# Designing a minibinder against an Mth938-like protein

A site that mixes hydrophobic side chains, exposed backbone and charges of both signs poses a chemical problem: a binder must cover the nonpolar surface while giving a partner to the polar groups it removes from water. The target here, an Mth938-like domain-containing protein from Chromatiaceae, presents such a site. All structures and binding effects below are model predictions, untested by experiment.

Target sequence: MKFSEILDPKALRIEAYDADHFRISGQVFAHAVLLLPPAEVQPWRSGPASTITGADLEPLFNARPQVILIGTGANHCMPPPSLMAAATERGIGIEWMRTGAACRTYNLLASEGRRVATGLLLEHD

Starting binder: MPFLFNPNDGHEILRAIKRLIYRVKMFEEVEKNPEVSEETKEKAKEALEPAAIVLISMIKDFLN

The 64-residue binder meets the target with an N-terminal loop and two helices. Each variant is made from the running best and compared with it, and edits always refer to the binder.

## 1. Leu4Pro and Phe5Pro

In the binder's loop, Leu4 forms a backbone-to-backbone hydrogen bond with target Tyr17, while Phe5 grazes target Glu15 and Arg104. With proline at both positions, predicted affinity increases, and this variant becomes the running best.

Neither proline holds a steady contact, but binder Asn6 and Pro7 gain hydrogen bonds to target Arg104 and Arg98, respectively. Proline restricts the backbone, so the pair may help position its neighbors.

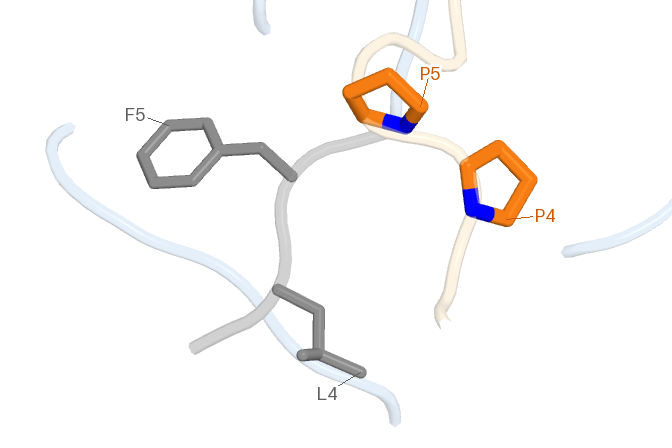
Leu4Pro and Phe5Pro, with the old binder laid onto the new pose, old side chains gray and new ones orange; target residues, blue in other close-ups, are too distant to appear. Dashes in these pictures mark polar contacts in a single prediction; the description keeps to bonds found in a majority of the models.

## 2. Met1Ser, Ala47Val and Ile53Val

Binder Met1 has no stable partner. On helix 2, Ala47 rests against target Thr88 and Gly91, and Ile53 against target Arg114. The edits bring a predicted gain, and all three carry forward.

Val47 additionally reaches target Ile92 and Gly93, Val53 keeps its partner, and Ser1 brushes target Tyr17. Binder Glu49 gains a salt bridge to target Arg114. Fuller packing and the new charge pair may both contribute.

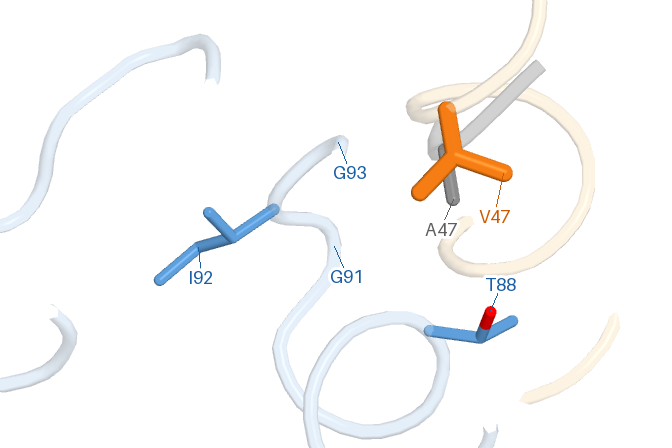
Ala47Val beside target Thr88, Gly91, Ile92 and Gly93.

## 3. Glu12Ala and Glu49Trp

Glu12, on helix 1, lies against target Met97 and holds target Arg98 by both a salt bridge and a hydrogen bond to its backbone. Glu49, on helix 2, pairs with target Arg114. Predicted affinity decreases sharply, and the running best stands.

The variant cannot be placed reliably on the target. Removing two carboxylates that face arginines is a plausible cause, though their shares cannot be separated.

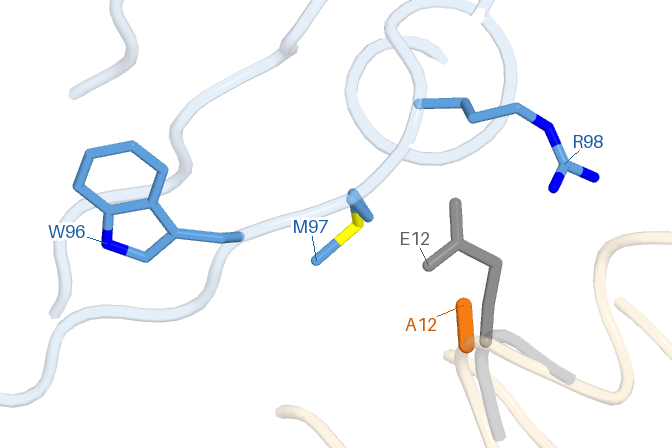
Glu12Ala with target Trp96, Met97 and Arg98.

## 4. Phe3Pro, Arg23Tyr and Ser57Ala

Loop residue Phe3 touches target Tyr17. Arg23, on helix 1, pairs with target Glu95 and hydrogen-bonds to the backbone of target Ile94, while Ser57, on helix 2, meets target Leu108 and Leu109. Predicted affinity is essentially unchanged, so the edits are not kept.

Pro3 and Ala57 retain the old contacts, whereas Tyr23 only skims the surface. New packing by binder Arg19 and Met26 may offset the lost polar bonds.

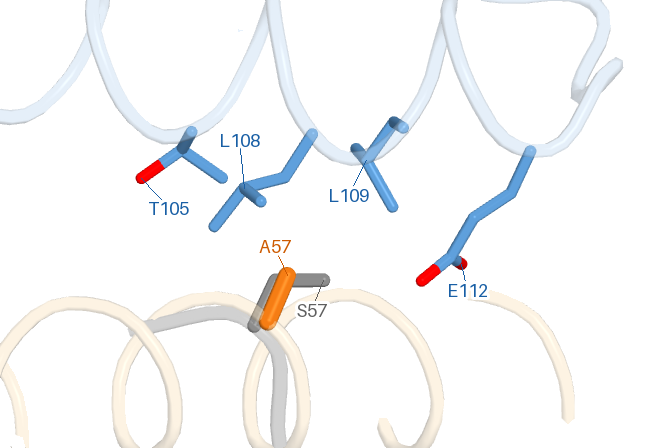
Ser57Ala among target Thr105, Leu108, Leu109 and Glu112.

## 5. Asp9Phe and Val47Ile

Asp9, on helix 1, forms salt bridges with target Arg98 and Arg104; Val47 covers target Thr88 and Gly91 through Gly93. The result is a large predicted loss, and the variant is dropped.

Ile47 touches the same residues as valine, while Phe9 settles against target Ala101. Trading salt bridges for a small nonpolar contact probably costs more than it returns, although the bulkier isoleucine could also contribute.

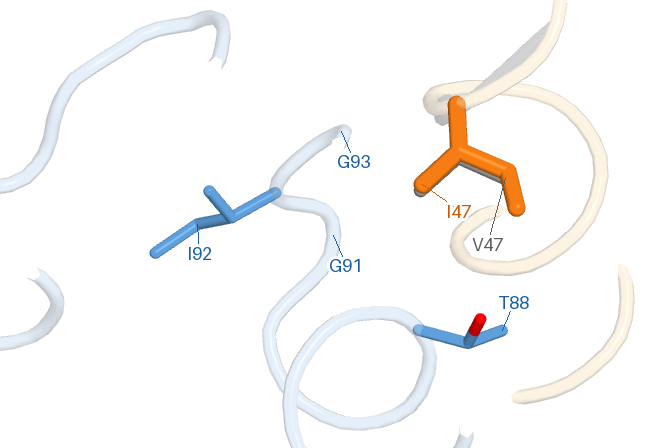
Val47Ile against target Thr88, Gly91, Ile92 and Gly93.

## 6. Phe3Met, Pro4Lys and Glu12Asn

In the running best, Phe3 and Pro4 both touch target Tyr17, and Glu12 engages target Met97 and Arg98. This variant is expected to be a much weaker binder and is set aside.

Met3 and Lys4 find no lasting partners. Asn12 turns to target His76 and the backbone of Trp96, but a neutral amide cannot form a salt bridge. Both the missing charge and the lost loop contacts may matter.

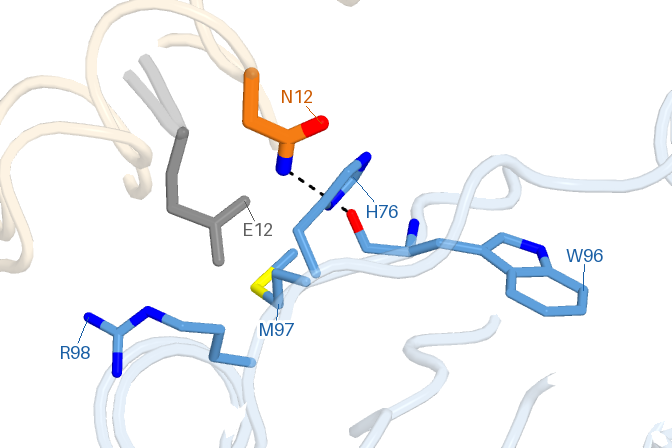
Glu12Asn with target His76, Trp96, Met97 and Arg98.

## 7. Pro2Leu, Glu12Tyr and Val54Leu

Pro2 lightly contacts target Glu15 and Ala16, and Glu12 pairs with target Arg98. Val54, on helix 2, sits on the target's strands at Val67, Leu69 and Glu95. The edits are predicted to impair binding severely and are discarded.

No dependable bound arrangement emerges. Tyrosine removes the charge at position 12, and leucine changes the branching at position 54; either could disturb the fit.

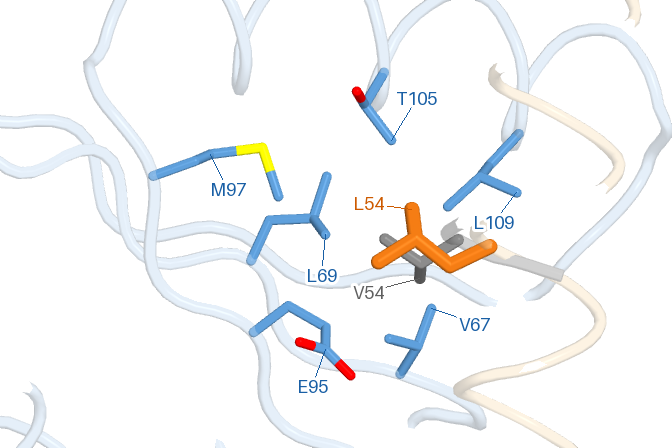
Val54Leu near target Val67, Leu69, Glu95 and Met97.

## 8. Arg15Tyr and Lys43Thr

Arg15, on helix 1, hydrogen-bonds to target His76 but lies near the like charge of target Arg98. Lys43, on helix 2, runs along target Glu89, Arg90 and Gly91. Predicted affinity decreases greatly, leaving the running best in place.

Tyr15 touches target His76 without the hydrogen bond, and Thr43 reaches only target Glu89. These reduced contacts may outweigh any relief of charge repulsion.

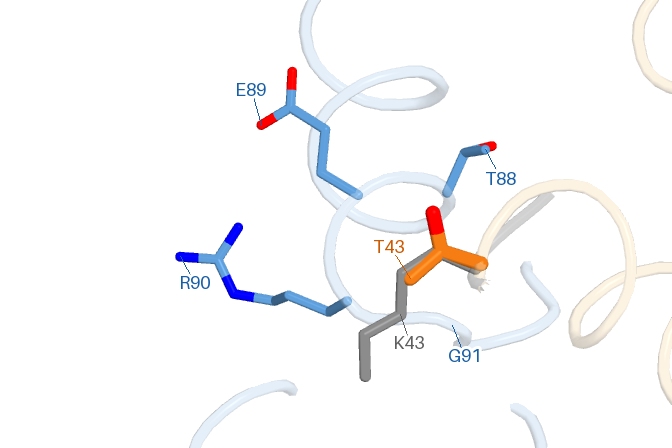
Lys43Thr beside target Thr88, Glu89, Arg90 and Gly91.

## 9. Arg23Tyr and Ser57Ala

These edits recur with Phe3 intact. Arg23 bonds to target Ile94 and Glu95, and Ser57 faces target Leu108 and Leu109. Predicted binding stays about level, and neither edit is adopted.

Tyr23 now hydrogen-bonds to the backbone of target Ile94, and Ala57 retains both leucine contacts. Binder Arg19 and Met26 again add packing that may compensate for the lost salt bridge. Comparison with variant 4 suggests that Phe3Pro matters little.

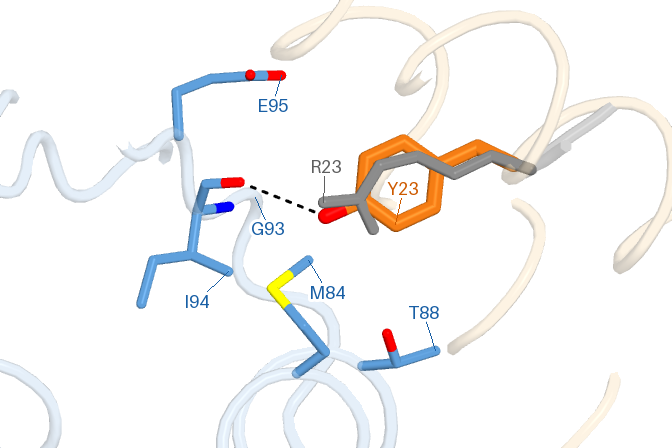
Arg23Tyr with target Met84, Thr88, Ile94 and Glu95.

## 10. Pro4Phe and Val54Tyr

Pro4 rests on target Tyr17, and Val54 on target Val67, Leu69 and Glu95. Placing aromatic rings at both positions gives a large predicted loss, so the running best is retained.

The binder's placement becomes uncertain. Tyrosine may be too large for the space over the target's strands, and losing a proline may loosen the loop.

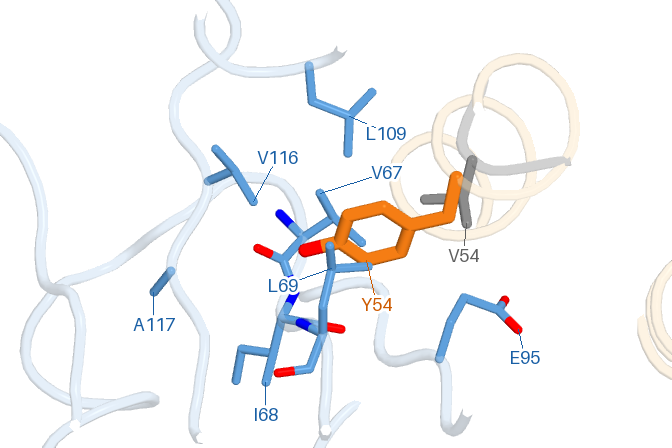
Val54Tyr, with the variant laid onto the earlier design's pose, near target Val67, Leu69, Glu95 and Leu109.

## 11. Arg15Glu and Asp61Ala

Arg15 hydrogen-bonds to target His76, while Asp61, near the end of helix 2, forms a salt bridge with target Arg104. Predicted affinity hardly moves, and the edits are left behind.

Binder Glu15 still touches target His76 and removes the repulsion with target Arg98. Ala61 and binder Phe3 make backbone hydrogen bonds with target Arg104. These gains plausibly balance the bonds given up.

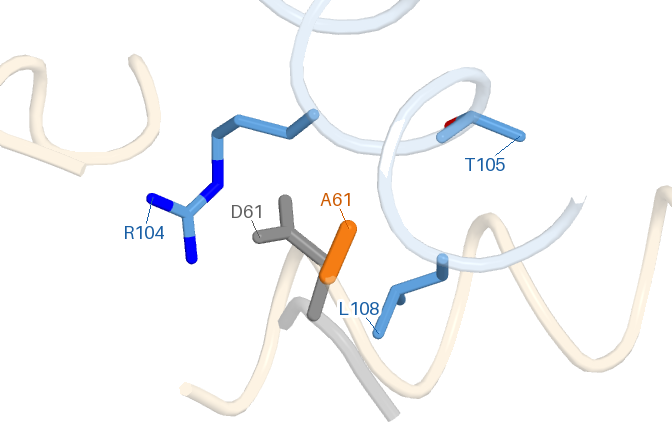
Asp61Ala beside target Arg104, Thr105 and Leu108.

## 12. Arg15Lys, Lys60Val and Asp61Glu

Arg15 contacts target His76; on helix 2, Lys60 and Asp61 pair with target Glu112 and Arg104, respectively. The combination is predicted to impair binding and is not kept.

Glu61 preserves its salt bridge, but Val60 exchanges one for contact with target Leu108, and Lys15 scarcely reaches target His76. Binder Arg23 also loses its bridge to target Glu95. The added packing apparently does not repay these polar losses.

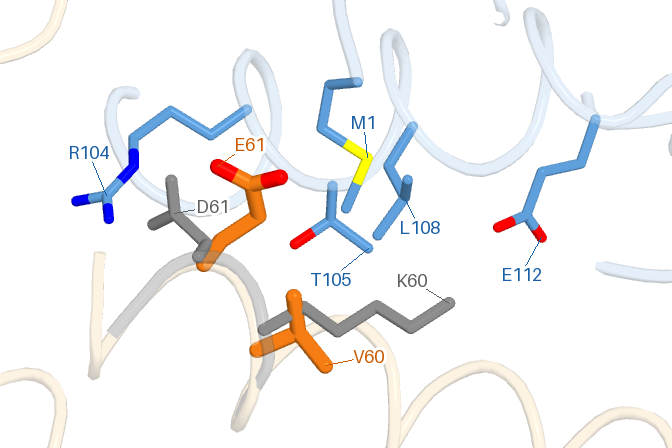
Asp61Glu and Lys60Val with target Arg104, Thr105, Leu108 and Glu112.

## 13. Val54Ile and Ser57Ala

Val54 contacts target Val67, Leu69 and Glu95, and Ser57, a helical turn away, contacts target Leu108 and Leu109. Predicted affinity increases, making this the new running best.

Ile54 keeps valine's partners and adds target Gly93 and Ile94, while Ala57 stays on the leucines. Isoleucine retains valine's branch at the beta carbon and may fill spare room with its extra carbon. Ser57Ala appeared in two neutral variants, which points toward Val54Ile, but neither edit is tested alone.

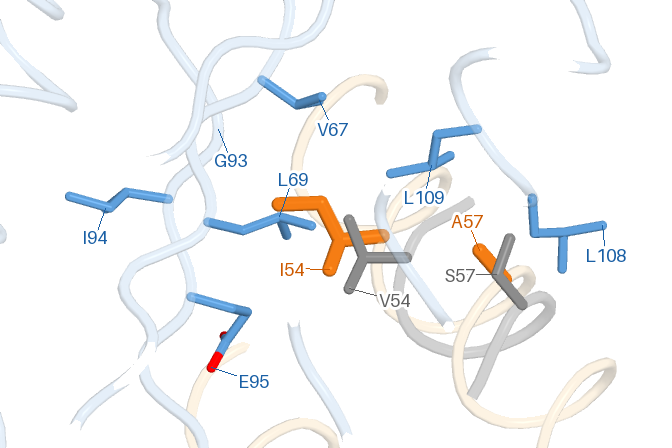
Val54Ile and Ser57Ala against target Val67, Leu69, Gly93, Ile94, Glu95, Leu108 and Leu109.

## 14. Pro50Thr and Ile54Met

Pro50, on helix 2, touches target Gln66, and Ile54 spans the neighboring strands. A much weaker binder is predicted, and both edits are rejected.

Thr50 adds contact with target Val67, but Met54 loses target Leu69, and binder Ala57 loses target Leu108. Flexible methionine may fit less snugly than a beta-branched residue, and replacing proline may alter the helix's shape.

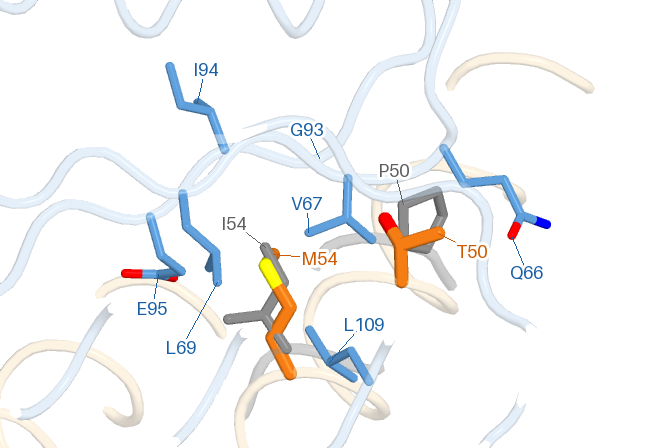
Ile54Met and Pro50Thr near target Gln66, Val67, Leu69 and Glu95.

## 15. Asn8Glu and Glu12Asp

Loop residue Asn8 makes a backbone hydrogen bond with target Arg98, the residue that Glu12 also holds. There is no appreciable change in predicted affinity, and the running best stays.

Glu8 touches target Arg98 without the hydrogen bond. Asp12 keeps both the salt bridge and the bond to that arginine's backbone, suggesting that a carboxylate matters more here than side-chain length.

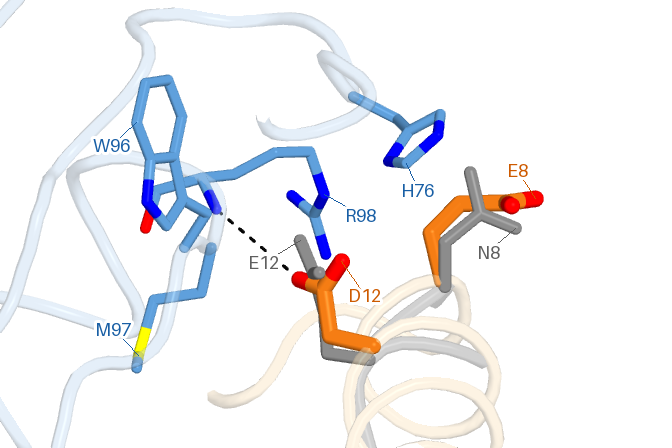
Glu12Asp and Asn8Glu with target His76, Trp96, Met97 and Arg98.

## 16. Asn8Ile and Arg15Lys

Asn8 and Arg15 make hydrogen bonds with target Arg98 and His76, respectively. Replacing them produces a predicted loss, and the variant goes no further.

Ile8 shifts to target Ala101, Lys15 has no consistent partner, and binder Asp9 loses its salt bridge to target Arg104. As in variant 12, lysine seems unable to reproduce arginine's contact with the histidine, although the loop edit may share responsibility.

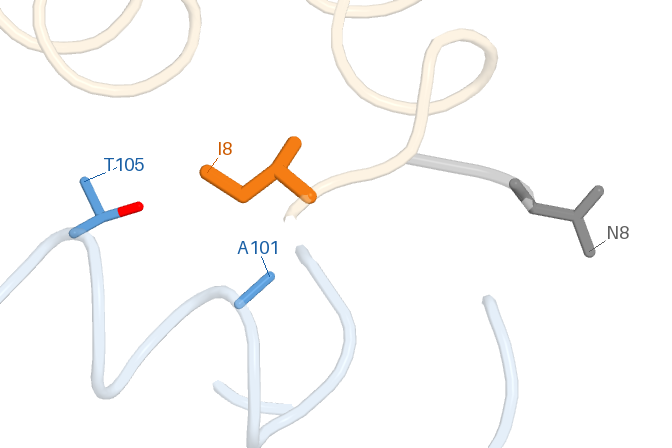
Asn8Ile, with the old binder laid onto the new pose, near target Ala101 and Thr105.

## 17. Pro2Leu, Asn8Glu and Glu12Asp

Pro2 has no steady contact in the running best, while Asn8 and Glu12 both engage target Arg98. The variant is expected to bind about equally well and is not adopted.

Leu2 reaches target Glu15, Ala16 and Arg104. Glu8 only grazes target Arg98, and Asp12 keeps its hydrogen bond to that residue's backbone without the salt bridge. New loop packing may offset the weaker polar contacts.

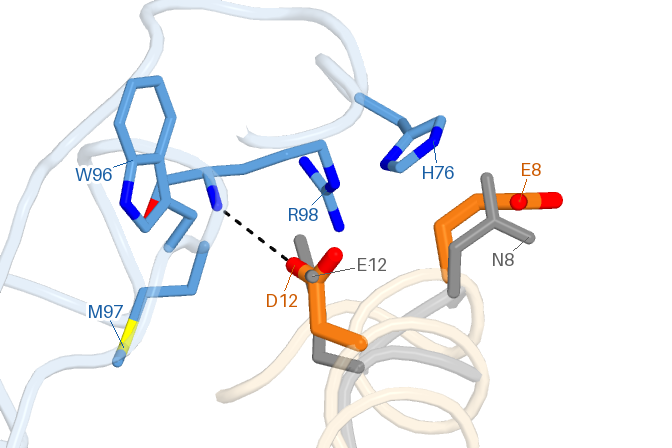
Glu12Asp and Asn8Glu beside target His76, Trp96, Met97 and Arg98.

## What the target wants from a binder

The overall best is variant 13, which carries Met1Ser, Leu4Pro, Phe5Pro, Ala47Val, Ile53Val, Val54Ile and Ser57Ala. Its interface is confidently modelled, and its predicted binding is far stronger than that of the starting design.

Final sequence: SPFPPNPNDGHEILRAIKRLIYRVKMFEEVEKNPEVSEETKEKAKEVLEPAAVILIAMIKDFLN

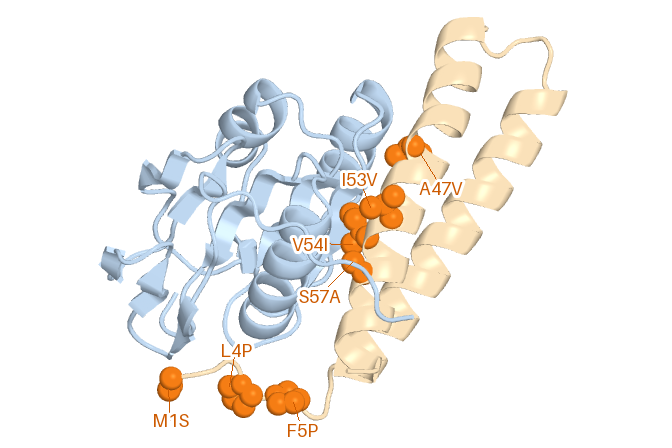
The whole final complex, with the target pale blue, the binder pale orange and side chains that differ from the start as orange spheres.

The predictions favor compact nonpolar side chains along helix 2: isoleucine at 54 over target Val67 and Leu69, valine at 47 by target Thr88, and a small residue at 57 against target Leu108 and Leu109. The unedited Met58 covers target Met97. Prolines at loop positions 4 and 5 are favored as a pair.

Around this packing, the predictions favor complementary charges. Binder position 12 calls for glutamate or aspartate facing target Arg98, supported by Asp9 near target Arg104. Binder Arg19 and Lys60 pair with target Glu95 and Glu112, while Arg15 hydrogen-bonds to target His76. The salt bridges from positions 23 and 61 appear more replaceable.

The predictions argue against neutral residues at 9 or 12, lysine or tyrosine at 15, and leucine, methionine or tyrosine at 54. Because each was tried alongside other edits, the firmest lessons are those that recur: keep a carboxylate at position 12 and a beta-branched hydrophobic side chain at position 54.